# Mutating a minibinder against a bacterial acetyltransferase

The target is [ribosomal protein bS18]-alanine N-acetyltransferase from Gammaproteobacteria.

Target sequence: METQHDHSQHLCVVSSPLMLRPMTENDLGTVIEIEHAAYPFPWTMGMFRDCLRIGYCCRVLEESKRGGDLVGYGIISIGGGEAQLLNLCIRKERRNQGIARRLLADLIDTAKERDADSMFLEVRPSNHAARELYQHMGFNEVGIRPAYYPVKKGGKKGSEDALILALAL

Starting binder sequence: SALEEAVRAYKKYRDDPGDPEIEREFDRARLRAYRETREELRRNGLDPDKELPGPIHVTRLIFALAN

This is the structural model for those sequences.
Amino acid sequence: METQHDHSQHLCVVSSPLMLRPMTENDLGTVIEIEHAAYPFPWTMGMFRDCLRIGYCCRVLEESKRGGDLVGYGIISIGGGEAQLLNLCIRKERRNQGIARRLLADLIDTAKERDADSMFLEVRPSNHAARELYQHMGFNEVGIRPAYYPVKKGGKKGSEDALILALAL
Amino acid sequence: SALEEAVRAYKKYRDDPGDPEIEREFDRARLRAYRETREELRRNGLDPDKELPGPIHVTRLIFALAN
Repeated sequence: METQHDHSQHLCVVSSPLMLRPMTENDLGTVIEIEHAAYPFPWTMGMFRDCLRIGYCCRVLEESKRGGDLVGYGIISIGGGEAQLLNLCIRKERRNQGIARRLLADLIDTAKERDADSMFLEVRPSNHAARELYQHMGFNEVGIRPAYYPVKKGGKKGSEDALILALAL
Repeated sequence: SALEEAVRAYKKYRDDPGDPEIEREFDRARLRAYRETREELRRNGLDPDKELPGPIHVTRLIFALAN
């Protein structure tokens, strides 16, 4: 009676008109706006600029229509057979649309193309959405950095461990 | 040390990340700590490009010491 349209493209027929491209210095004003809106403890403008100047893989996703608003960004460092995911951020309004997974998949592919054997990242134990994403992508927990992240709890300052996750490439 | 200065500057930035002067102070201190730590690695016979390839990587030390 009813035919379920269940082929690999039914969620991808309306591909987001997003383009992945290298981050440039001209992007940093918008990148910092997204960063500050997303995190209570954001990176500085200088930290992003440093990543560009040292030549890390810094990517942005932008809308390809109507002047290309930035949707998100990602940064990896690659060296010595290892990659590190340093930042992955999607504009709040565009989360939960598979965009983070798409950006991360591109960064992983880049790391493989550059002969990295593994990719590492740090994540707060309390960041359940990010942990689910990373677990879905095949990352496994391999360690902890004690008291790595700042937190504020009831007006008092404290800390949270960082989980160290790794993906074999 | 420059790393101790960077930790103190980070704590100010952590408390007030919207203040442009505090942000610049942290970035300057972070870069001084980066340069000093690379020099120390060289003096100890280590390869700074392997141990500390960019300024962002000194930030891990700063976070660990500040928190």

All structures and outcomes here are computed predictions, and none has been confirmed by experiment.

## Leucine 31 to arginine, threonine 59 to phenylalanine

Q: How do these mutations in binder helices 2 and 3 fare?

A: The candidate scores above the start and becomes the working design. Leu31 only grazed target Asp50, whereas Arg31 forms a salt bridge with it, despite the target's nearby Arg53. Phe59 packs against target Met47, which threonine hardly reached. Either mutation could account for the gain.

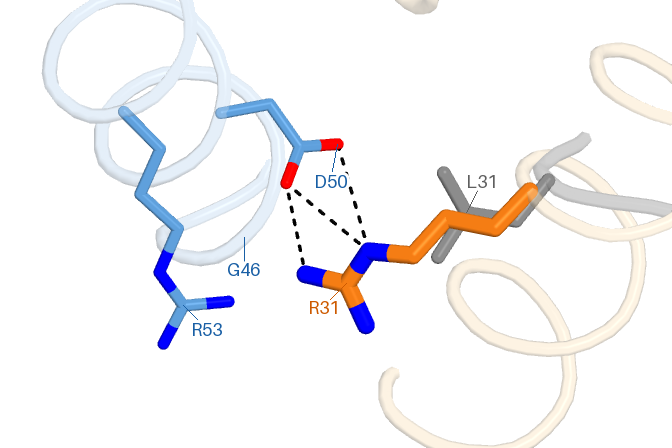
Leucine 31 to arginine beside target Gly46, Asp50 and Arg53, with the old side chain gray, the new one orange and target residues blue. Here and below, any dashes link polar atoms that lie close in one sampled model; the text counts only contacts that most of the models share.

## Glycine 54 to arginine, asparagine 67 to aspartate

Q: What happens when these binder loop positions become charged?

A: The candidate ranks far worse and is dropped. Gly54 lay near target Ile54 and Tyr56, and Asn67 against target Pro150. The binder now has no reliable placement, so neither mutation can be singled out.

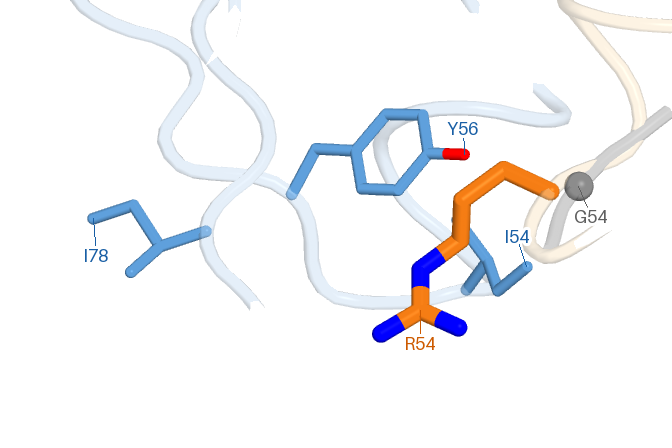
Glycine 54 to arginine, overlaid on the earlier pose near target Ile54, Tyr56 and Ile78.

## Alanine 66 to serine

Q: What does a hydroxyl at the end of binder helix 3 do?

A: The modelled interaction gets stronger, and Ser66 is kept. Neither residue steadily touches the target, but binder Asn67 gains a hydrogen bond to the backbone of target Tyr148, suggesting an indirect effect.

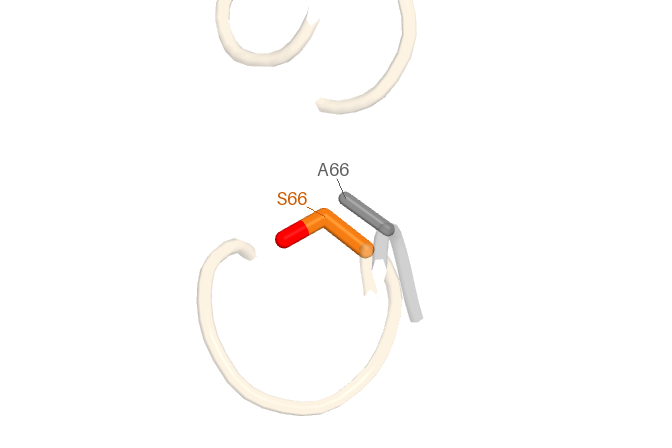
Alanine 66 to serine, with no target residue close enough to draw.

## Aspartate 27 to tyrosine

Q: How does an aromatic ring fare here in binder helix 2?

A: It scores far below the working design. Asp27 nestled against target Thr44 and hydrogen-bonded to it. Tyrosine yields no trustworthy pose, perhaps because it cannot reproduce the compact carboxylate's bond.

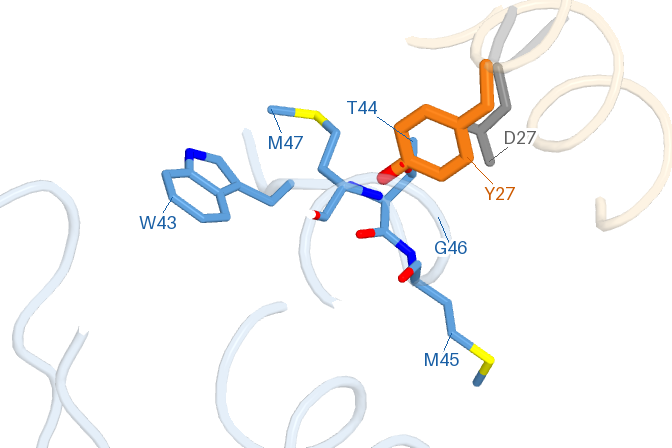
Aspartate 27 to tyrosine, overlaid on the earlier pose beside target Trp43 through Met47.

## Tyrosine 10 to lysine

Q: What follows from placing lysine here in binder helix 1?

A: The candidate is a far poorer predicted binder. A faint contact with target Phe41 disappears, and binder Asn67 loses hold of target Tyr148 and Pro150. Tyr10's own contacts do not explain so large a drop.

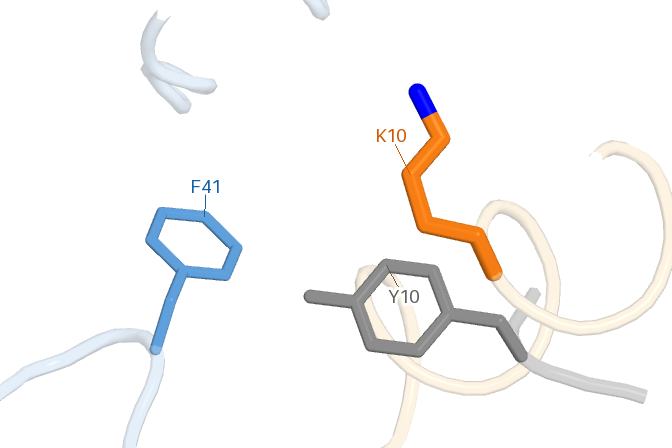
Tyrosine 10 to lysine near target Phe41.

## Proline 55 to phenylalanine

Q: Does a large hydrophobic residue suit the start of binder helix 3?

A: The candidate ranks worse. Proline rested on target Ile54, while phenylalanine also reaches target Met47, Asp50 and Cys51. Binder Asn67, however, leaves target Pro150. Proline's rigid, helix-starting backbone may matter more than extra packing.

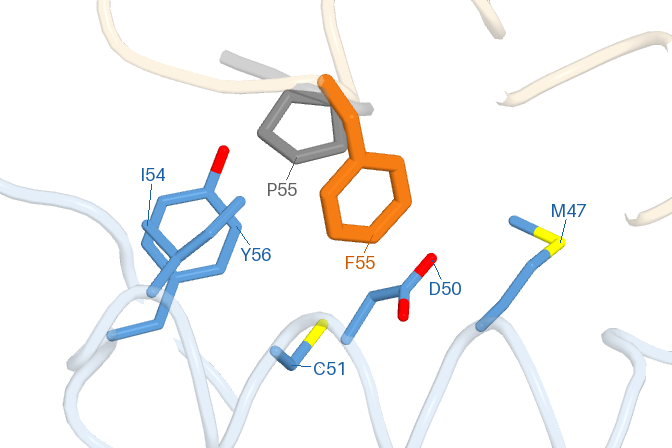
Proline 55 to phenylalanine among target Met47, Asp50, Cys51 and Ile54.

## Proline 17 to valine

Q: How does valine do in the loop after binder helix 1?

A: The candidate is less likely to bind, by the model. Proline skimmed target His36, and valine lies against target Pro42. These contacts leave the decline unexplained, though the loop may become floppier.

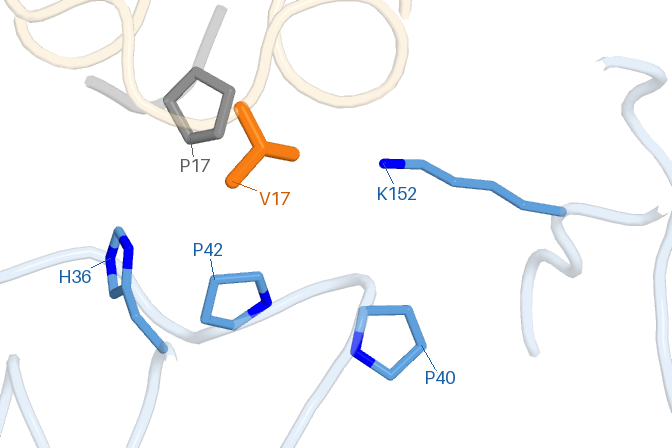
Proline 17 to valine near target His36, Pro40 and Pro42.

## Proline 55 to arginine

Q: What if binder helix 3 begins with a long, positive side chain?

A: The candidate ranks far worse. Proline's packing against target Ile54 gives way to an uncertain pose, which again may reflect a need for its ring.

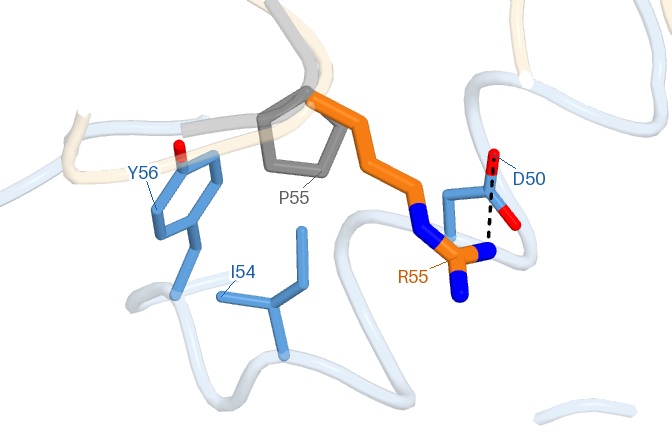
Proline 55 to arginine near target Asp50, Ile54 and Tyr56.

## Arginine 14 to valine, glutamate 23 to serine

Q: What do shorter, neutral residues in binder helices 1 and 2 do?

A: The modelled interaction gets weaker. Arg14 leaned on target Phe41, while Glu23 met target Thr44 and hydrogen-bonded to the backbone of target Met45. Both replacements merely brush the surface, probably lacking the reach, though their effects cannot be separated.

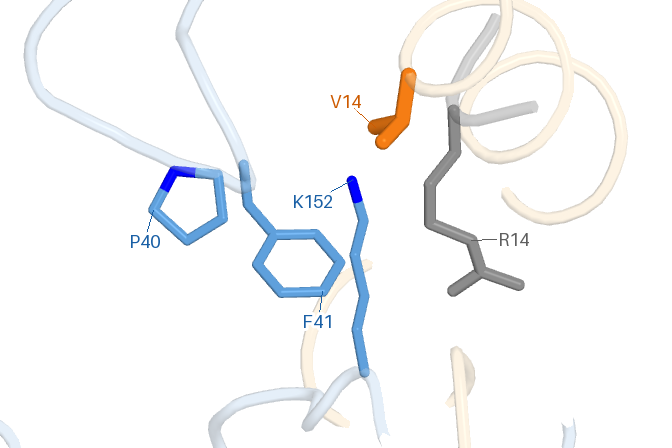
Arginine 14 to valine near target Pro40, Phe41 and Lys152.

## Phenylalanine 63 to glutamine

Q: How does an amide compare with a ring here in binder helix 3?

A: It scores above phenylalanine and joins the working design. Gln63 retains packing with target Tyr148 and Pro150 but gives up Tyr149. Elsewhere, binder Arg31 gains a hydrogen bond to the backbone of target Gly46. The flexible side chain may let the binder settle more favorably.

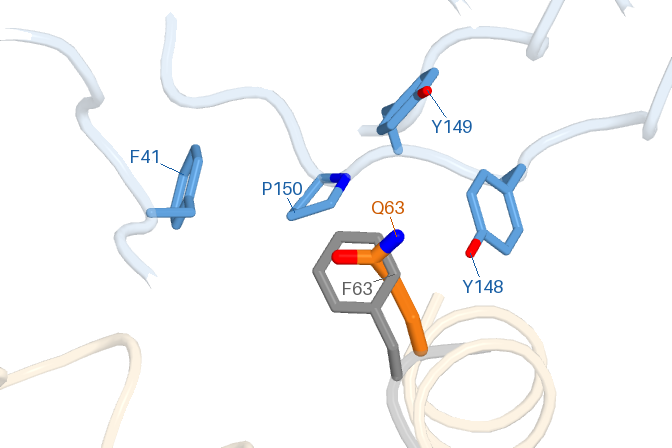
Phenylalanine 63 to glutamine beside target Tyr148, Tyr149 and Pro150.

## Tyrosine 13 to tryptophan, arginine 60 to lysine

Q: What comes of these mutations in binder helices 1 and 3?

A: The candidate ranks about the same, so the working design stands. Trp13 keeps tyrosine's contact with target Thr44 and adds Pro42. Like arginine, Lys60 hydrogen-bonds to target Gln84, pairs with Glu122 and lies against Tyr148. The preserved chemistry probably explains the tie.

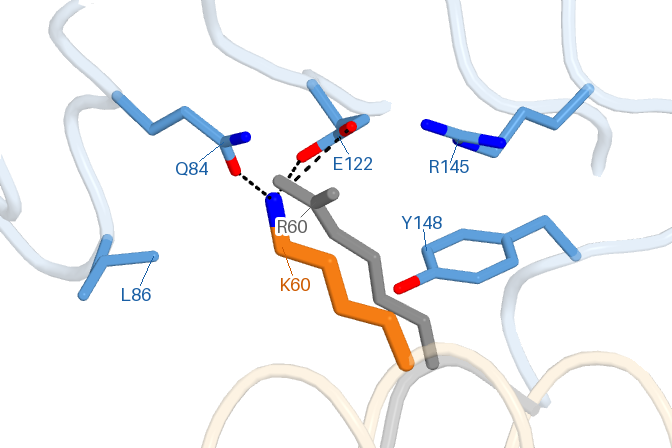
Arginine 60 to lysine among target Gln84, Glu122, Arg145 and Tyr148.

## Phenylalanine 26 to histidine, isoleucine 56 to leucine

Q: How does this pair in binder helices 2 and 3 fare?

A: It scores far below the working design. His26 scarcely meets target Thr44, where phenylalanine packed. Leu56 still touches target Trp43 and Cys51 but trades Leu86 for Met47. Binder Glu23 and Arg31 also lose their bonds to the target backbone. Added polarity, altered shape or both could be responsible.

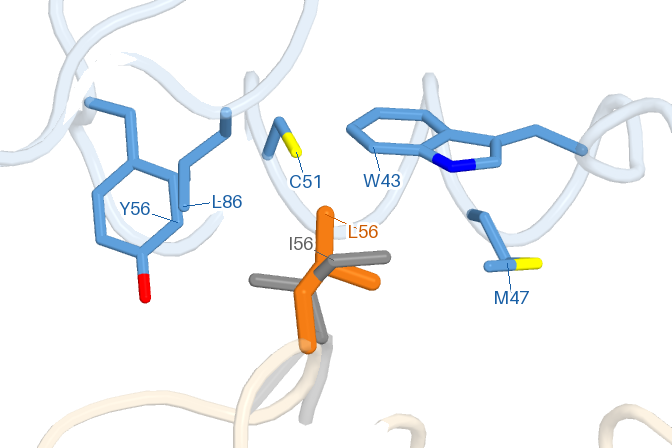
Isoleucine 56 to leucine among target Trp43, Met47, Cys51 and Leu86.

## Asparagine 67 to valine

Q: What if the binder's last residue is hydrophobic?

A: The modelled interaction gets much weaker. Asn67 hydrogen-bonded to the backbone of target Ala147 and Tyr148 and touched Ser159. Valine's side chain cannot form such bonds and finds no lasting contact, suggesting that the amide anchors this end.

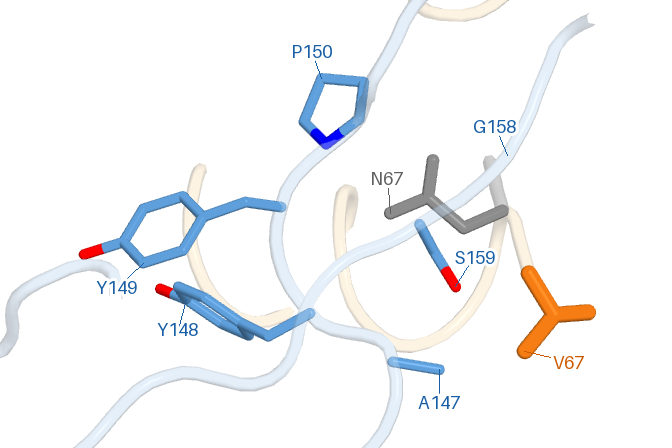
Asparagine 67 to valine near target Ala147, Tyr148 and Ser159.

## Proline 55 to lysine

Q: How does lysine do at the head of binder helix 3?

A: The candidate ranks far worse. Lysine keeps the contact proline now makes with target Asp50 and adds a salt bridge. Yet binder Arg14, Asp15 and Pro17 lose target Pro150, Lys157 and Pro42, respectively. Replacing proline seems to disturb the wider fit.

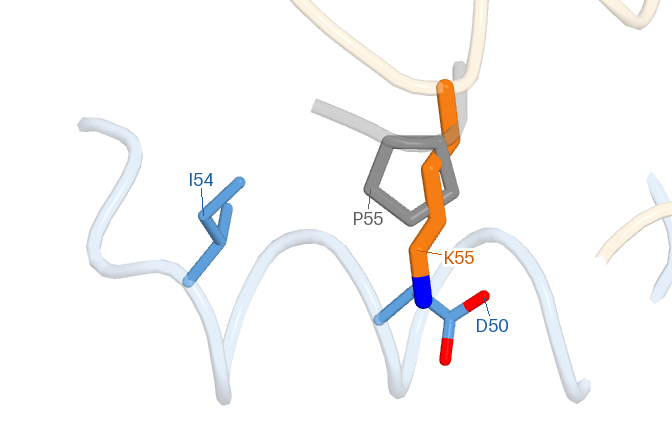
Proline 55 to lysine beside target Asp50 and Ile54.

## Phenylalanine 59 to aspartate

Q: What does an acid do midway along binder helix 3?

A: The candidate is far less likely to bind, by the model. Both residues touch target Met47, but holding a charge against that nonpolar side chain is probably costly. Binder Arg60 also loses its packing with target Tyr148.

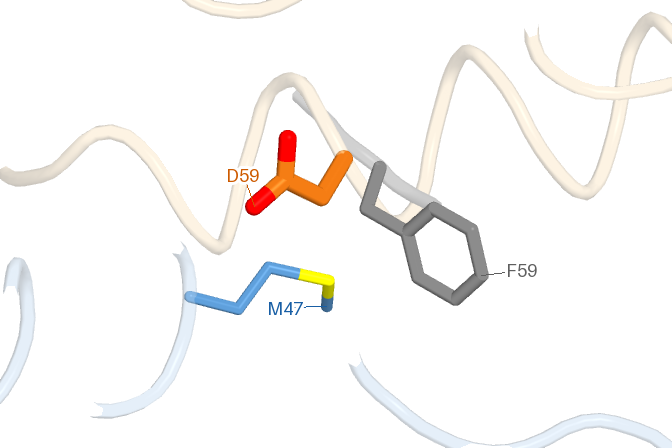
Phenylalanine 59 to aspartate beside target Met47.

## Tyrosine 10 to isoleucine, arginine 60 to leucine

Q: Do aliphatic residues suit these sites in binder helices 1 and 3?

A: The candidate is a much poorer predicted binder. Leu60 stays against target Tyr148 but loses arginine's hydrogen bond to Gln84 and salt bridge to Glu122. Ile10 loses a glancing contact with target Pro150. The missing polar bonds are a plausible cause, but replacing Tyr10 alone was also costly.

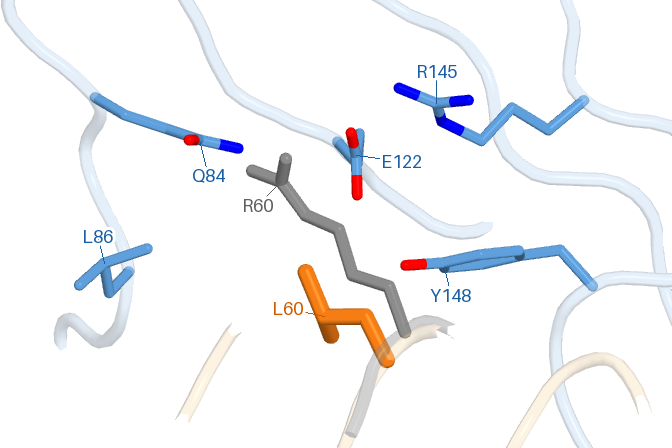
Arginine 60 to leucine among target Gln84, Glu122 and Tyr148.

## Phenylalanine 59 to methionine

Q: How does a flexible, sulfur-bearing side chain fare in binder helix 3?

A: It scores about level, and Phe59 stays. Methionine covers target Met47 as the ring did, suggesting that nonpolar character matters more here than aromaticity.

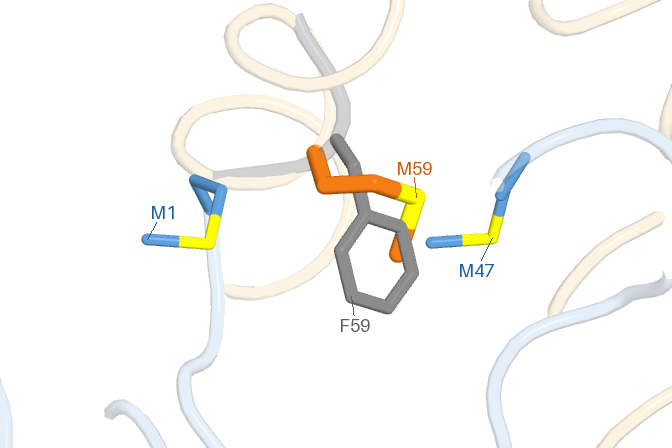
Phenylalanine 59 to methionine near target Met1 and Met47.

## Proline 55 to aspartate, asparagine 67 to phenylalanine

Q: What follows from mutating both the start of helix 3 and the binder's tail?

A: The candidate ranks far worse. Asp55 puts a negative charge beside target Asp50, where proline packed. Phe67 exchanges asparagine's bonds to the target backbone for contact with target Pro150, and the binder shifts. Repulsion and lost anchoring may both contribute.

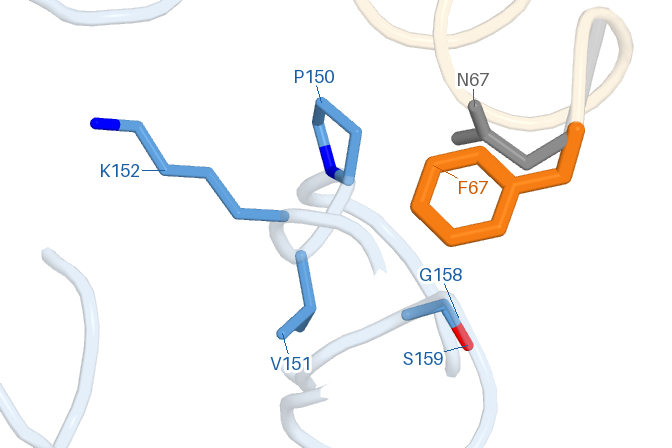
Asparagine 67 to phenylalanine near target Pro150 and Ser159, with the old binder overlaid on the new pose.

## Aspartate 27 to serine

Q: What does a small, neutral, polar residue do here in binder helix 2?

A: It scores far below the working design. Aspartate hydrogen-bonded to target Thr44, whereas serine gives no dependable pose. Since both small serine and bulky tyrosine fare badly, the carboxylate itself probably matters.

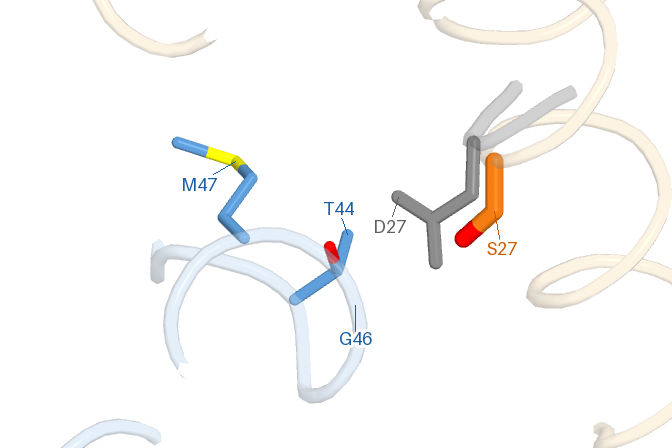
Aspartate 27 to serine near target Thr44, Gly46 and Met47.

## What the predictions favor

The best design ranks far better than the start. It carries leucine 31 to arginine, threonine 59 to phenylalanine, phenylalanine 63 to glutamine and alanine 66 to serine.

Final sequence: SALEEAVRAYKKYRDDPGDPEIEREFDRARRRAYRETREELRRNGLDPDKELPGPIHVFRLIQALSN

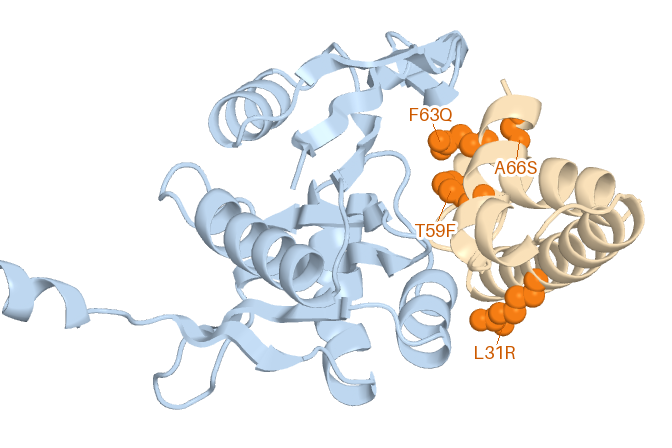
The final complex, with the target pale blue, the binder pale orange and mutated side chains as orange spheres.

Along the target's Trp43 to Cys51 stretch, the predictions favor binder Asp27 bonding to target Thr44, arginines at 30 and 31 facing target Asp50, and phenylalanine or methionine at 59 over target Met47. Binder Phe26 and Ile56, like Arg14 and Glu23, appear worth keeping, though they were tested only in pairs.

On the target's strands, the favored binder has a positive residue at 60 for target Gln84 and Glu122, Gln63 against target Tyr148 and Pro150, and Ser66 beside an Asn67 that bonds to the target backbone.

The predictions discourage replacing binder Tyr10, Pro17, Asp27 or Pro55, putting an acid at 59, or making 67 hydrophobic. As position 55 shows, extra local contacts need not make a better predicted binder.